# Tuning a minibinder against a Tudor domain-containing protein

The target is a hypervirulence-associated Tudor domain-containing protein from Pseudomonadota.

Target sequence: MNRRPNPQKEVDAWNARVKVGDTVQYEEVQGVTEAQTFKTKTEAEVLSGHTAVVWLEGKRGCVAVSHCKLVAA

The starting design is a helical minibinder of 88 residues: SFREILRNYFRKNIAGFTSINQIIEFFKEFLRQIAGEPPEEVLPVVEALPLHEVTMLGLNVISELAAEKFPKEYDEREEKITKAMMAQ

In silico complex, binder last:
């Protein structure tokens, strides 16, 4: 059974509303860790068929888009 | 914190590694372990978070360590390395 939303739908939704270079708030553990602010380095993509991810400026590795919120400029 | 638990576990296991490929293979084995019989040291994280969140937190932490230990290779091949870690 599906445990996650369709990751391609997440990618498409993200890329429709977030442009590369936009500012996002990222929570490493949702609802627990303090949010950190980054600019996006890439568009979102599906990682390994499972997770919609994006790369952030100044951060090593990619992150799940579900952990990110667009900050209005 | 969950991050510190994973970071401590990863740091000691990769300390003697001489190539980023060893880190990649270690992380792939880590992912198999947490899906089956997790190492005792990381049980607090695996018991507290959904497996896919442990995976992404682990990827974040191991990526920082890989970049610290092998900065030139990591910077040149970041996306390839990340995808290799998550293969399977």
């Amino acid at each position: 059974m599906n445990r996650r939303p369709n990751p391609q739908k997440e990618v498409d939704a993200w890329n429709a509303r977030v442009k590369v270079g936009d500012t996002v708030q990222y929570e490493e553990v949702q609802g627990v860790t303090e949010a950190q602010t980054f600019k996006t380095k890439t568009e979102a993509e599906v990682l390994s068929g499972h997770t919609a991810v994006v790369w952030l400026e100044g951060k090593r590795g990619c992150v799940a888009v579900s952990h990110c919120k667009l900050v209005a400029a | 914190s969950f991050r510190e638990i994973l970071r401590n576990y990863f740091r000691k296991n990769i300390a003697g590694f001489t190539s980023i490929n060893q880190i990649i293979e270690f992380f792939k084995e880590f992912l198999r372990q947490i899906a089956g019989e997790p190492p005792e040291e990381v049980l607090p994280v695996v018991e507290a978070l959904p497996l896919h969140e442990v995976t992404m937190l682990g990827l974040n932490v191991i990526s920082e360590l890989a970049a610290e230990k092998f900065p030139k290779e990591y910077d040149e091949r970041e996306e390839k390395i990340t995808k290799a870690m998550m293969a399977q």

All structures and binding outcomes here are model predictions; nothing is measured in an assay.

The site is built mostly from strands and loops. In the starting complex, binder helix 4 lies along target E28 and the K59 to V63 stretch, while helix 5 runs past target R60, W55, E45 and L47. From helix 1, binder R3 reaches target E28.

## 1. R3K/Y74F/E78M/E79L

R3K/Y74F/E78M/E79L ranks far worse than the start, and the model cannot place it reliably. Binder R3 and E78 had salt bridges with target E28 and K41, and both Y74 and E78 hydrogen-bonded to the backbone of target G61. Phenylalanine and methionine lack the oxygens for those bonds, a loss that may outweigh removing binder E79's repulsion with target E45.

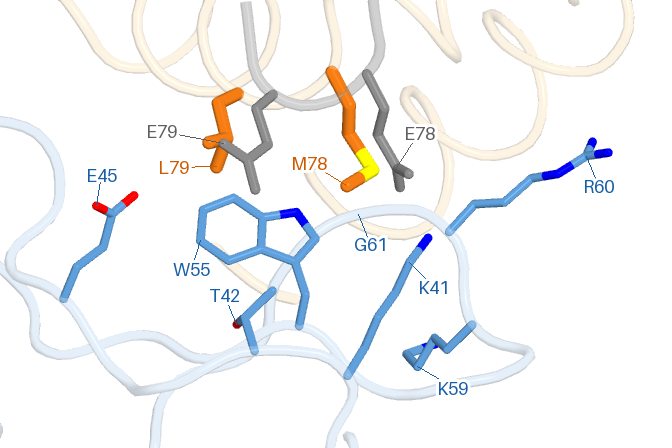
E78M and E79L near target K41, E45, W55 and G61, with old side chains in gray, new ones in orange and target residues in blue. Only one of the repeated predictions is pictured each time, with dashes for its possible hydrogen bonds; the description keeps to bonds found in a majority of the models.

## 2. L59I/N60I/E78V/E79F

With L59I/N60I/E78V/E79F the design ranks much worse than the start, and its position on the target is uncertain. Binder N60 hydrogen-bonded to target Y26 and K59, which isoleucine cannot do, and valine cannot replace E78's polar contacts. The new beta-branched side chains may also weaken helices 4 and 5.

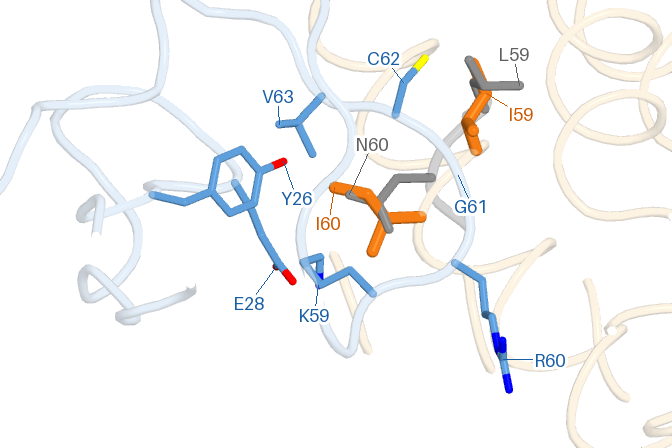
N60I and L59I beside target Y26, K59 and C62.

## 3. L51E/T55E/E79K/Q88D

L51E/T55E/E79K/Q88D ranks better and becomes the best design so far. Binder E79 sat close to the like charge of target E45. Lysine turns that repulsion into a salt bridge while still resting against target W55. The other swapped positions make no lasting target contact before or after, so the charge reversal is the likeliest cause, though it is not tested alone.

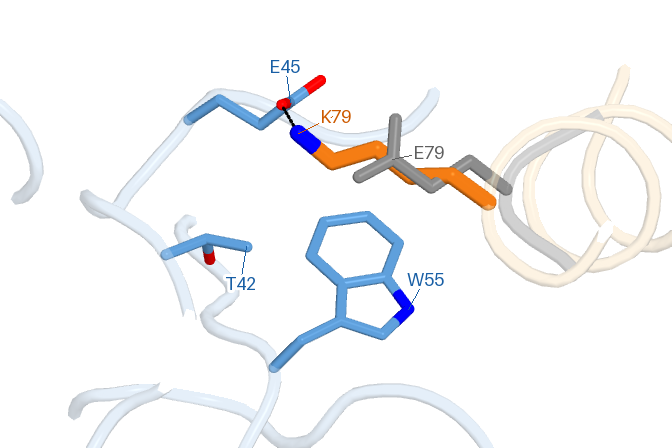
E79K with target T42, E45 and W55.

## 4. E29S/H52E/T82I

E29S/H52E/T82I ranks level with variant 3 and is not kept. Binder I82 adds target L47 to the W55 contact that threonine made, while position 52 moves from target T51 to N2. Elsewhere, binder S63 and E64 leave target R60, and E78 loses its salt bridge with target K41. Gains and losses may cancel.

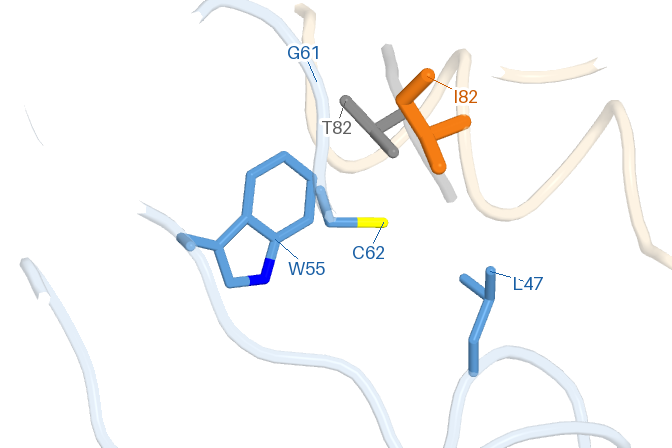
T82I among target L47, W55, G61 and C62.

## 5. L57Q/L59E/M86K/D88N

Against variant 3, L57Q/L59E/M86K/D88N ranks far worse, with no dependable binding mode. Binder L57 lay against target E28, M86 lay against target L47, and L59 grazed target L47 and C62. Making all three polar probably strips away nonpolar surface needed for the interface or the binder's own fold.

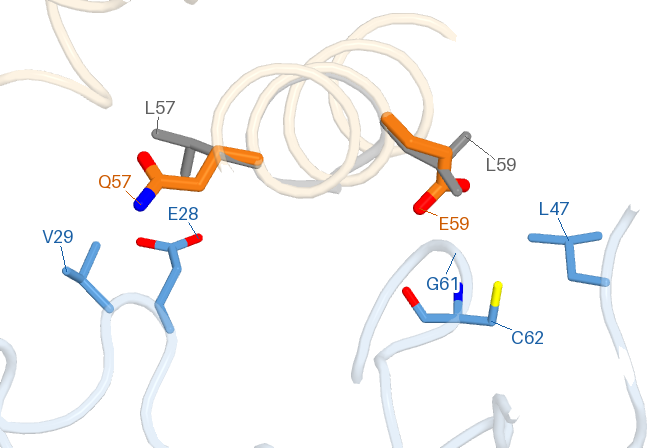
L59E and L57Q near target E28, L47 and C62, with the variant laid onto the earlier design's pose.

## 6. K12E/F17I/H52E/M85I

K12E/F17I/H52E/M85I ranks worse than variant 3. Binder position 52 trades its contact with target T51 for one with target R3 and a salt bridge with target R4, which looks favorable. The other swaps lie off the interface, so the contacts do not explain the drop.

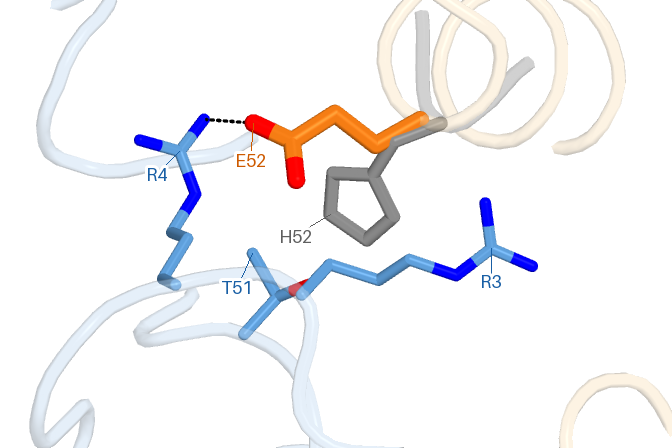
H52E with target R3, R4 and T51.

## 7. L31R/E40P/M56L/T82I

L31R/E40P/M56L/T82I ranks far better and replaces variant 3 as the best design so far. Binder I82 now fits against target L47, W55 and G61, where threonine reached only W55. Binder L56 gives up methionine's contacts with target C62 and V63 and only brushes T51, A64 and H67. Helix 4 also engages differently: binder L57 gains target V29, and N60 gains a hydrogen bond to target E28.

Isoleucine suits its nonpolar patch, but T82I was also in variant 4, which brought no gain. The other swaps may matter too, although binder R31 only skims target H50 and P40 stays off the interface.

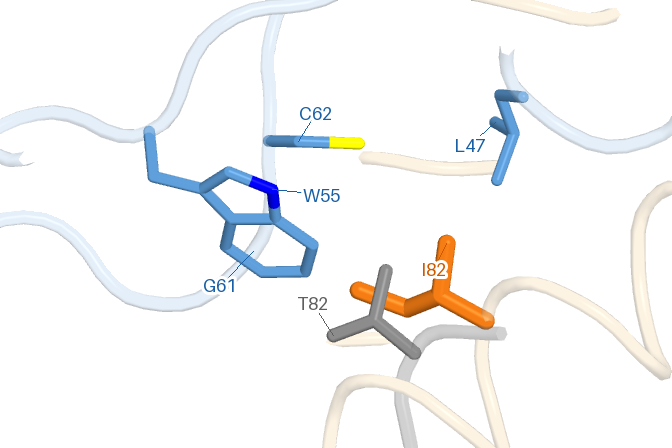
T82I shown against target L47, W55, G61 and C62.

## 8. E53Q/L57F/A67G/E78F

E53Q/L57F/A67G/E78F ranks much worse than variant 7. Binder Q53 loses the hydrogen bond to target H67, F57 loses target V29, and G67 hardly reaches target R60, against which alanine had rested. Binder F78 lies against target K41 and W55 but cannot hydrogen-bond to the G61 backbone. Larger aromatic side chains do not appear to make up for these losses.

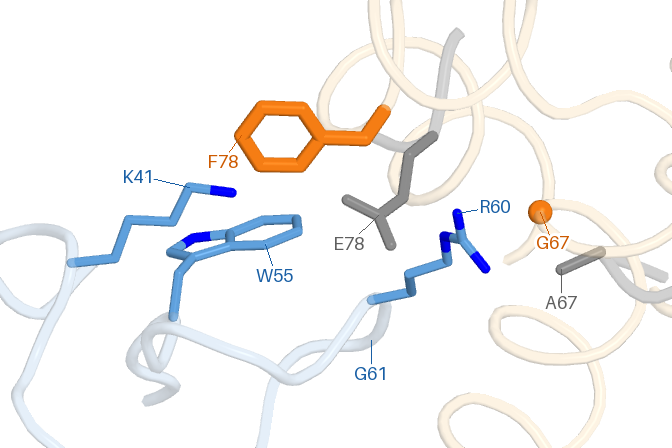
E78F and A67G near target K41, W55, R60 and G61.

## 9. H52E/L56A/M86L

For H52E/L56A/M86L, the rank is far worse than for variant 7. Binder L86 keeps target L47 but loses both the side-chain contact and the backbone hydrogen bond with target H50, perhaps because leucine has less reach than methionine. Binder A56 retains only a slight touch on target H67, and position 52 exchanges a hydrogen bond to target T51 for contact with target R4.

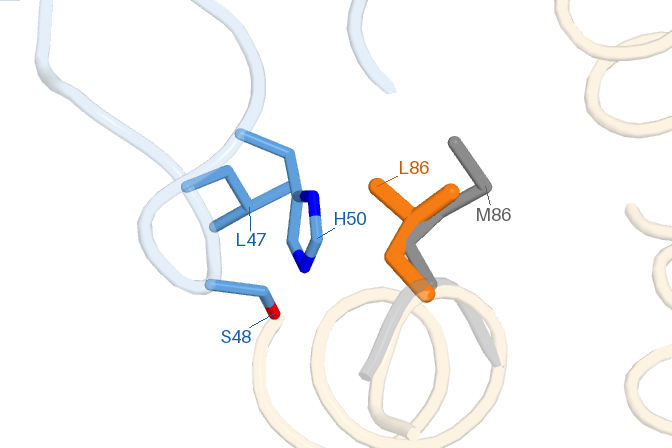
M86L next to target L47, S48 and H50.

## 10. L57P/L59A/E78D/D88K

L57P/L59A/E78D/D88K ranks far worse than variant 7 and cannot be docked with confidence. Proline probably distorts helix 4 just where binder L57 met target E28 and V29. Aspartate may be too short to reproduce binder E78's bond to target G61, and K88 puts positive charge where aspartate approached target R4.

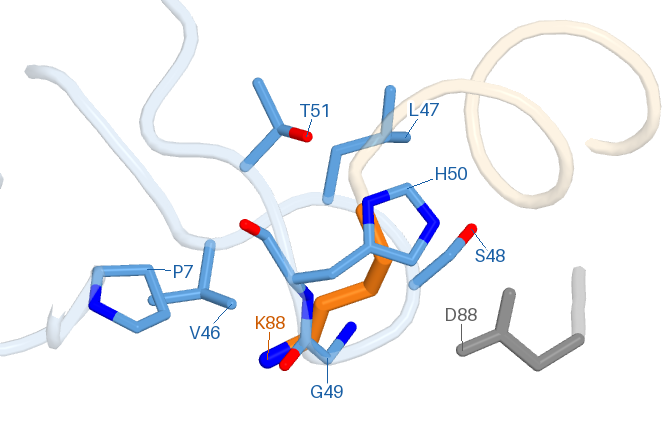
D88K near target L47, H50 and T51, with the variant laid onto the earlier design's pose.

## 11. L49Y/E53A/D75A/K83R

Variant L49Y/E53A/D75A/K83R also ranks far worse, with its placement unresolved. The alanines remove the groups behind binder E53's hydrogen bond to target H67 and D75's salt bridge with target R60. Those losses are easier to rationalize than an effect of K83R, which keeps the positive charge facing target E45, but the swaps cannot be separated.

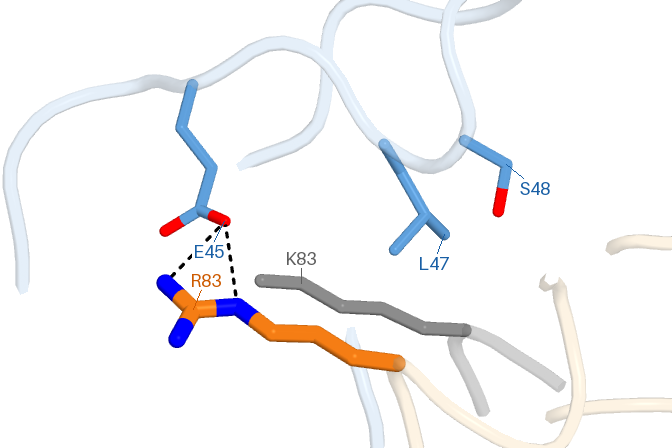
K83R beside target E45, L47 and S48.

## 12. E55K/L56M/K79E

E55K/L56M/K79E ranks much worse than variant 7. Binder E79 again faces target E45 with a like charge instead of a salt bridge, supporting the interpretation of variant 3. The restored binder M56 touches its target neighbors only lightly, and hydrogen bonds to target T51, H67 and H50 disappear. Binder K55 makes no regular contact, though its charge may be unwelcome near the target's basic N-terminus.

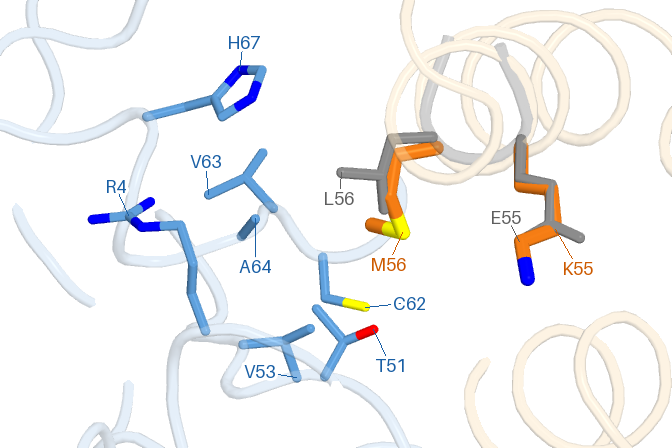
L56M and E55K near target R4, T51, C62, V63 and H67.

## 13. R3M/L57I/N60W/Y74M

With R3M/L57I/N60W/Y74M, the design ranks far worse than variant 7 and has no trustworthy pose. Binder R3, L57 and N60 all met target E28, through a salt bridge, packing and a hydrogen bond respectively. Methionine removes the charge, and tryptophan is probably too bulky for asparagine's place. Y74M also removes the ring that lay against target R60.

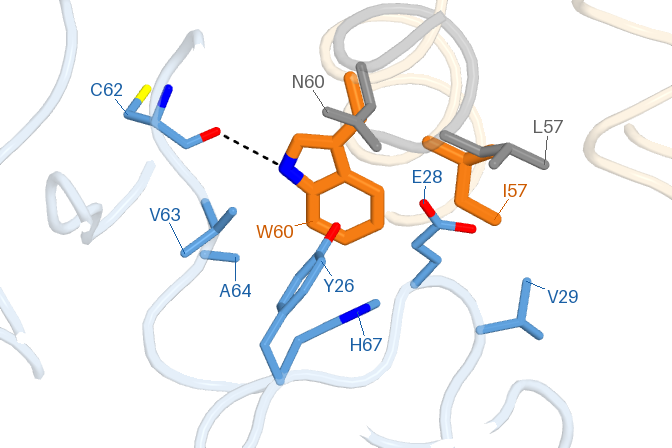
N60W and L57I near target Y26, E28 and V29.

## 14. I5K/L43A/H52P/M86L

I5K/L43A/H52P/M86L ranks far worse than variant 7. Binder P52 loses the hydrogen bond to target T51. Binder L86 keeps its backbone bond to target H50 but, as in variant 9, no longer packs against that residue, and I82 loses target L47. The swaps at 5 and 43 lie off the interface and could be weakening the binder's fold.

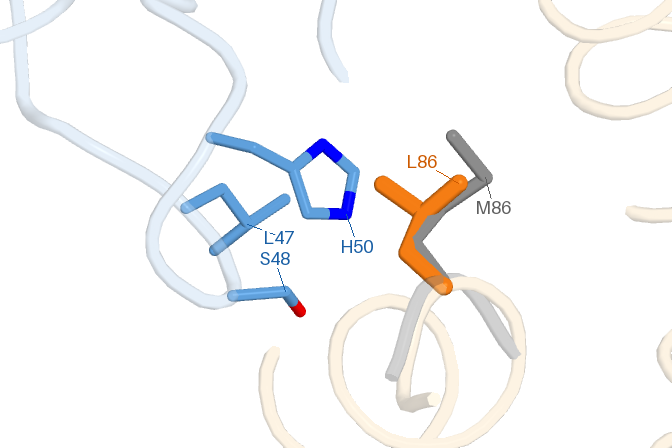
M86L with target L47, S48 and H50.

## 15. R3K/L57E/Y74L/A87L

Compared with variant 7, R3K/L57E/Y74L/A87L ranks much worse, and the model finds no convincing arrangement. L57E puts an acid where leucine lay against target E28 and V29, likely adding repulsion while removing nonpolar contact. Binder K3 keeps its charge with less reach toward target E28, and L74 offers target R60 no aromatic face.

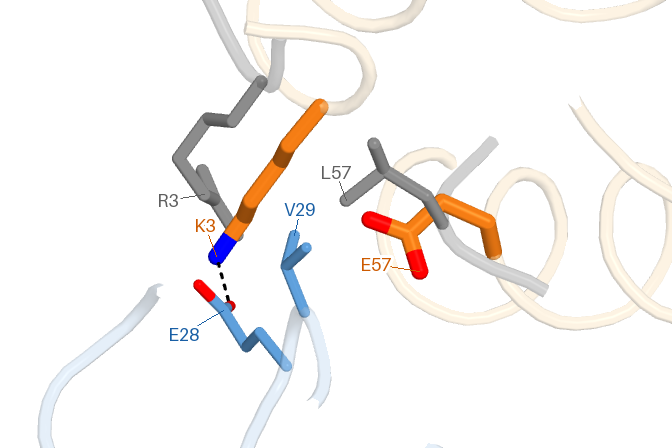
L57E and R3K beside target E28 and V29.

## 16. E37N/H52E/A84E

E37N/H52E/A84E ranks better than variant 7 and is carried forward. Binder E52 gives up the hydrogen bond to target T51 and just grazes target M1 and N2, while N37 and E84 stay off the interface. The new contacts arise elsewhere: binder E55 forms a salt bridge with target R3, and L49 settles against target V29. These may outweigh a new like-charge approach between binder R31 and target R3. H52E also appears in level and worse variants, so it cannot be credited alone.

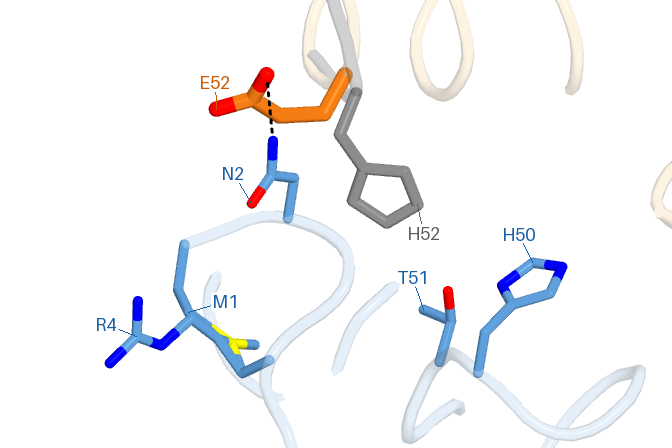
H52E near target M1, N2, R4 and T51.

## 17. E52V/L56I/L57M/K79R

E52V/L56I/L57M/K79R ranks far worse than variant 16. Binder R79 preserves lysine's contacts with target E45 and W55, which points suspicion toward helix 4. There, V52 and I56 make only glancing contacts, and M57 loses target V29. The binder E53 hydrogen bond to target H67 and the E55 salt bridge with target R3 also vanish.

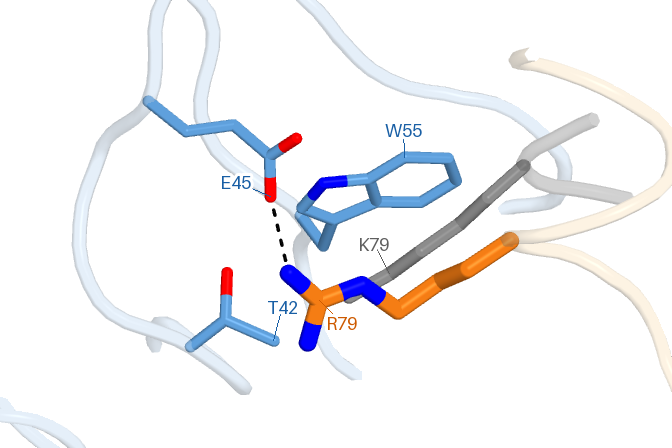
K79R with target T42, E45 and W55.

## What the predictions favor

Variant 16 is the best overall. It ranks far better than the start, has a confidently predicted interface, and combines the swaps of variants 3, 7 and 16.

Final sequence: SFREILRNYFRKNIAGFTSINQIIEFFKEFRRQIAGNPPPEVLPVVEALPEEEVELLGLNVISELAAEKFPKEYDEREKKIIKEMMAD

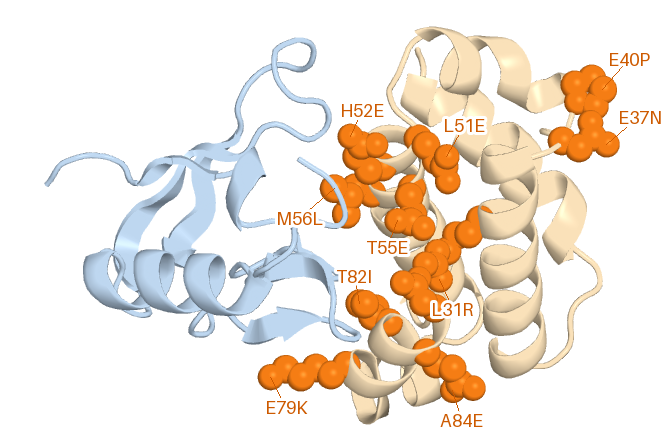
The final complex, with the target in pale blue, the binder in pale orange and side chains that differ from the start as orange spheres.

Swaps always came in groups, so these preferences are inferences. On binder helix 5, the predictions favor a positive side chain at 79, opposite target E45, and nonpolar I82 and M86 over the target's W55, L47 and H50 surface. Around target R60 and G61, they favor aromatic Y74, acidic D75, hydrogen-bonding E78 and small A67 on the neighboring helix.

Target E28 and V29 are best served by binder R3, L57 and N60, which supply a charge, a nonpolar contact and a compact hydrogen-bonding group. Every variant that replaces any of them ranks far worse. Binder E53 bonds to target H67, acidic E55 and D88 pair with target R3, and leucine at 56 accompanies the top-ranked designs despite its light contacts.

The predictions argue against acids at binder 57 or 79, proline in helix 4, shortening M86, and trading polar anchors for hydrophobic bulk.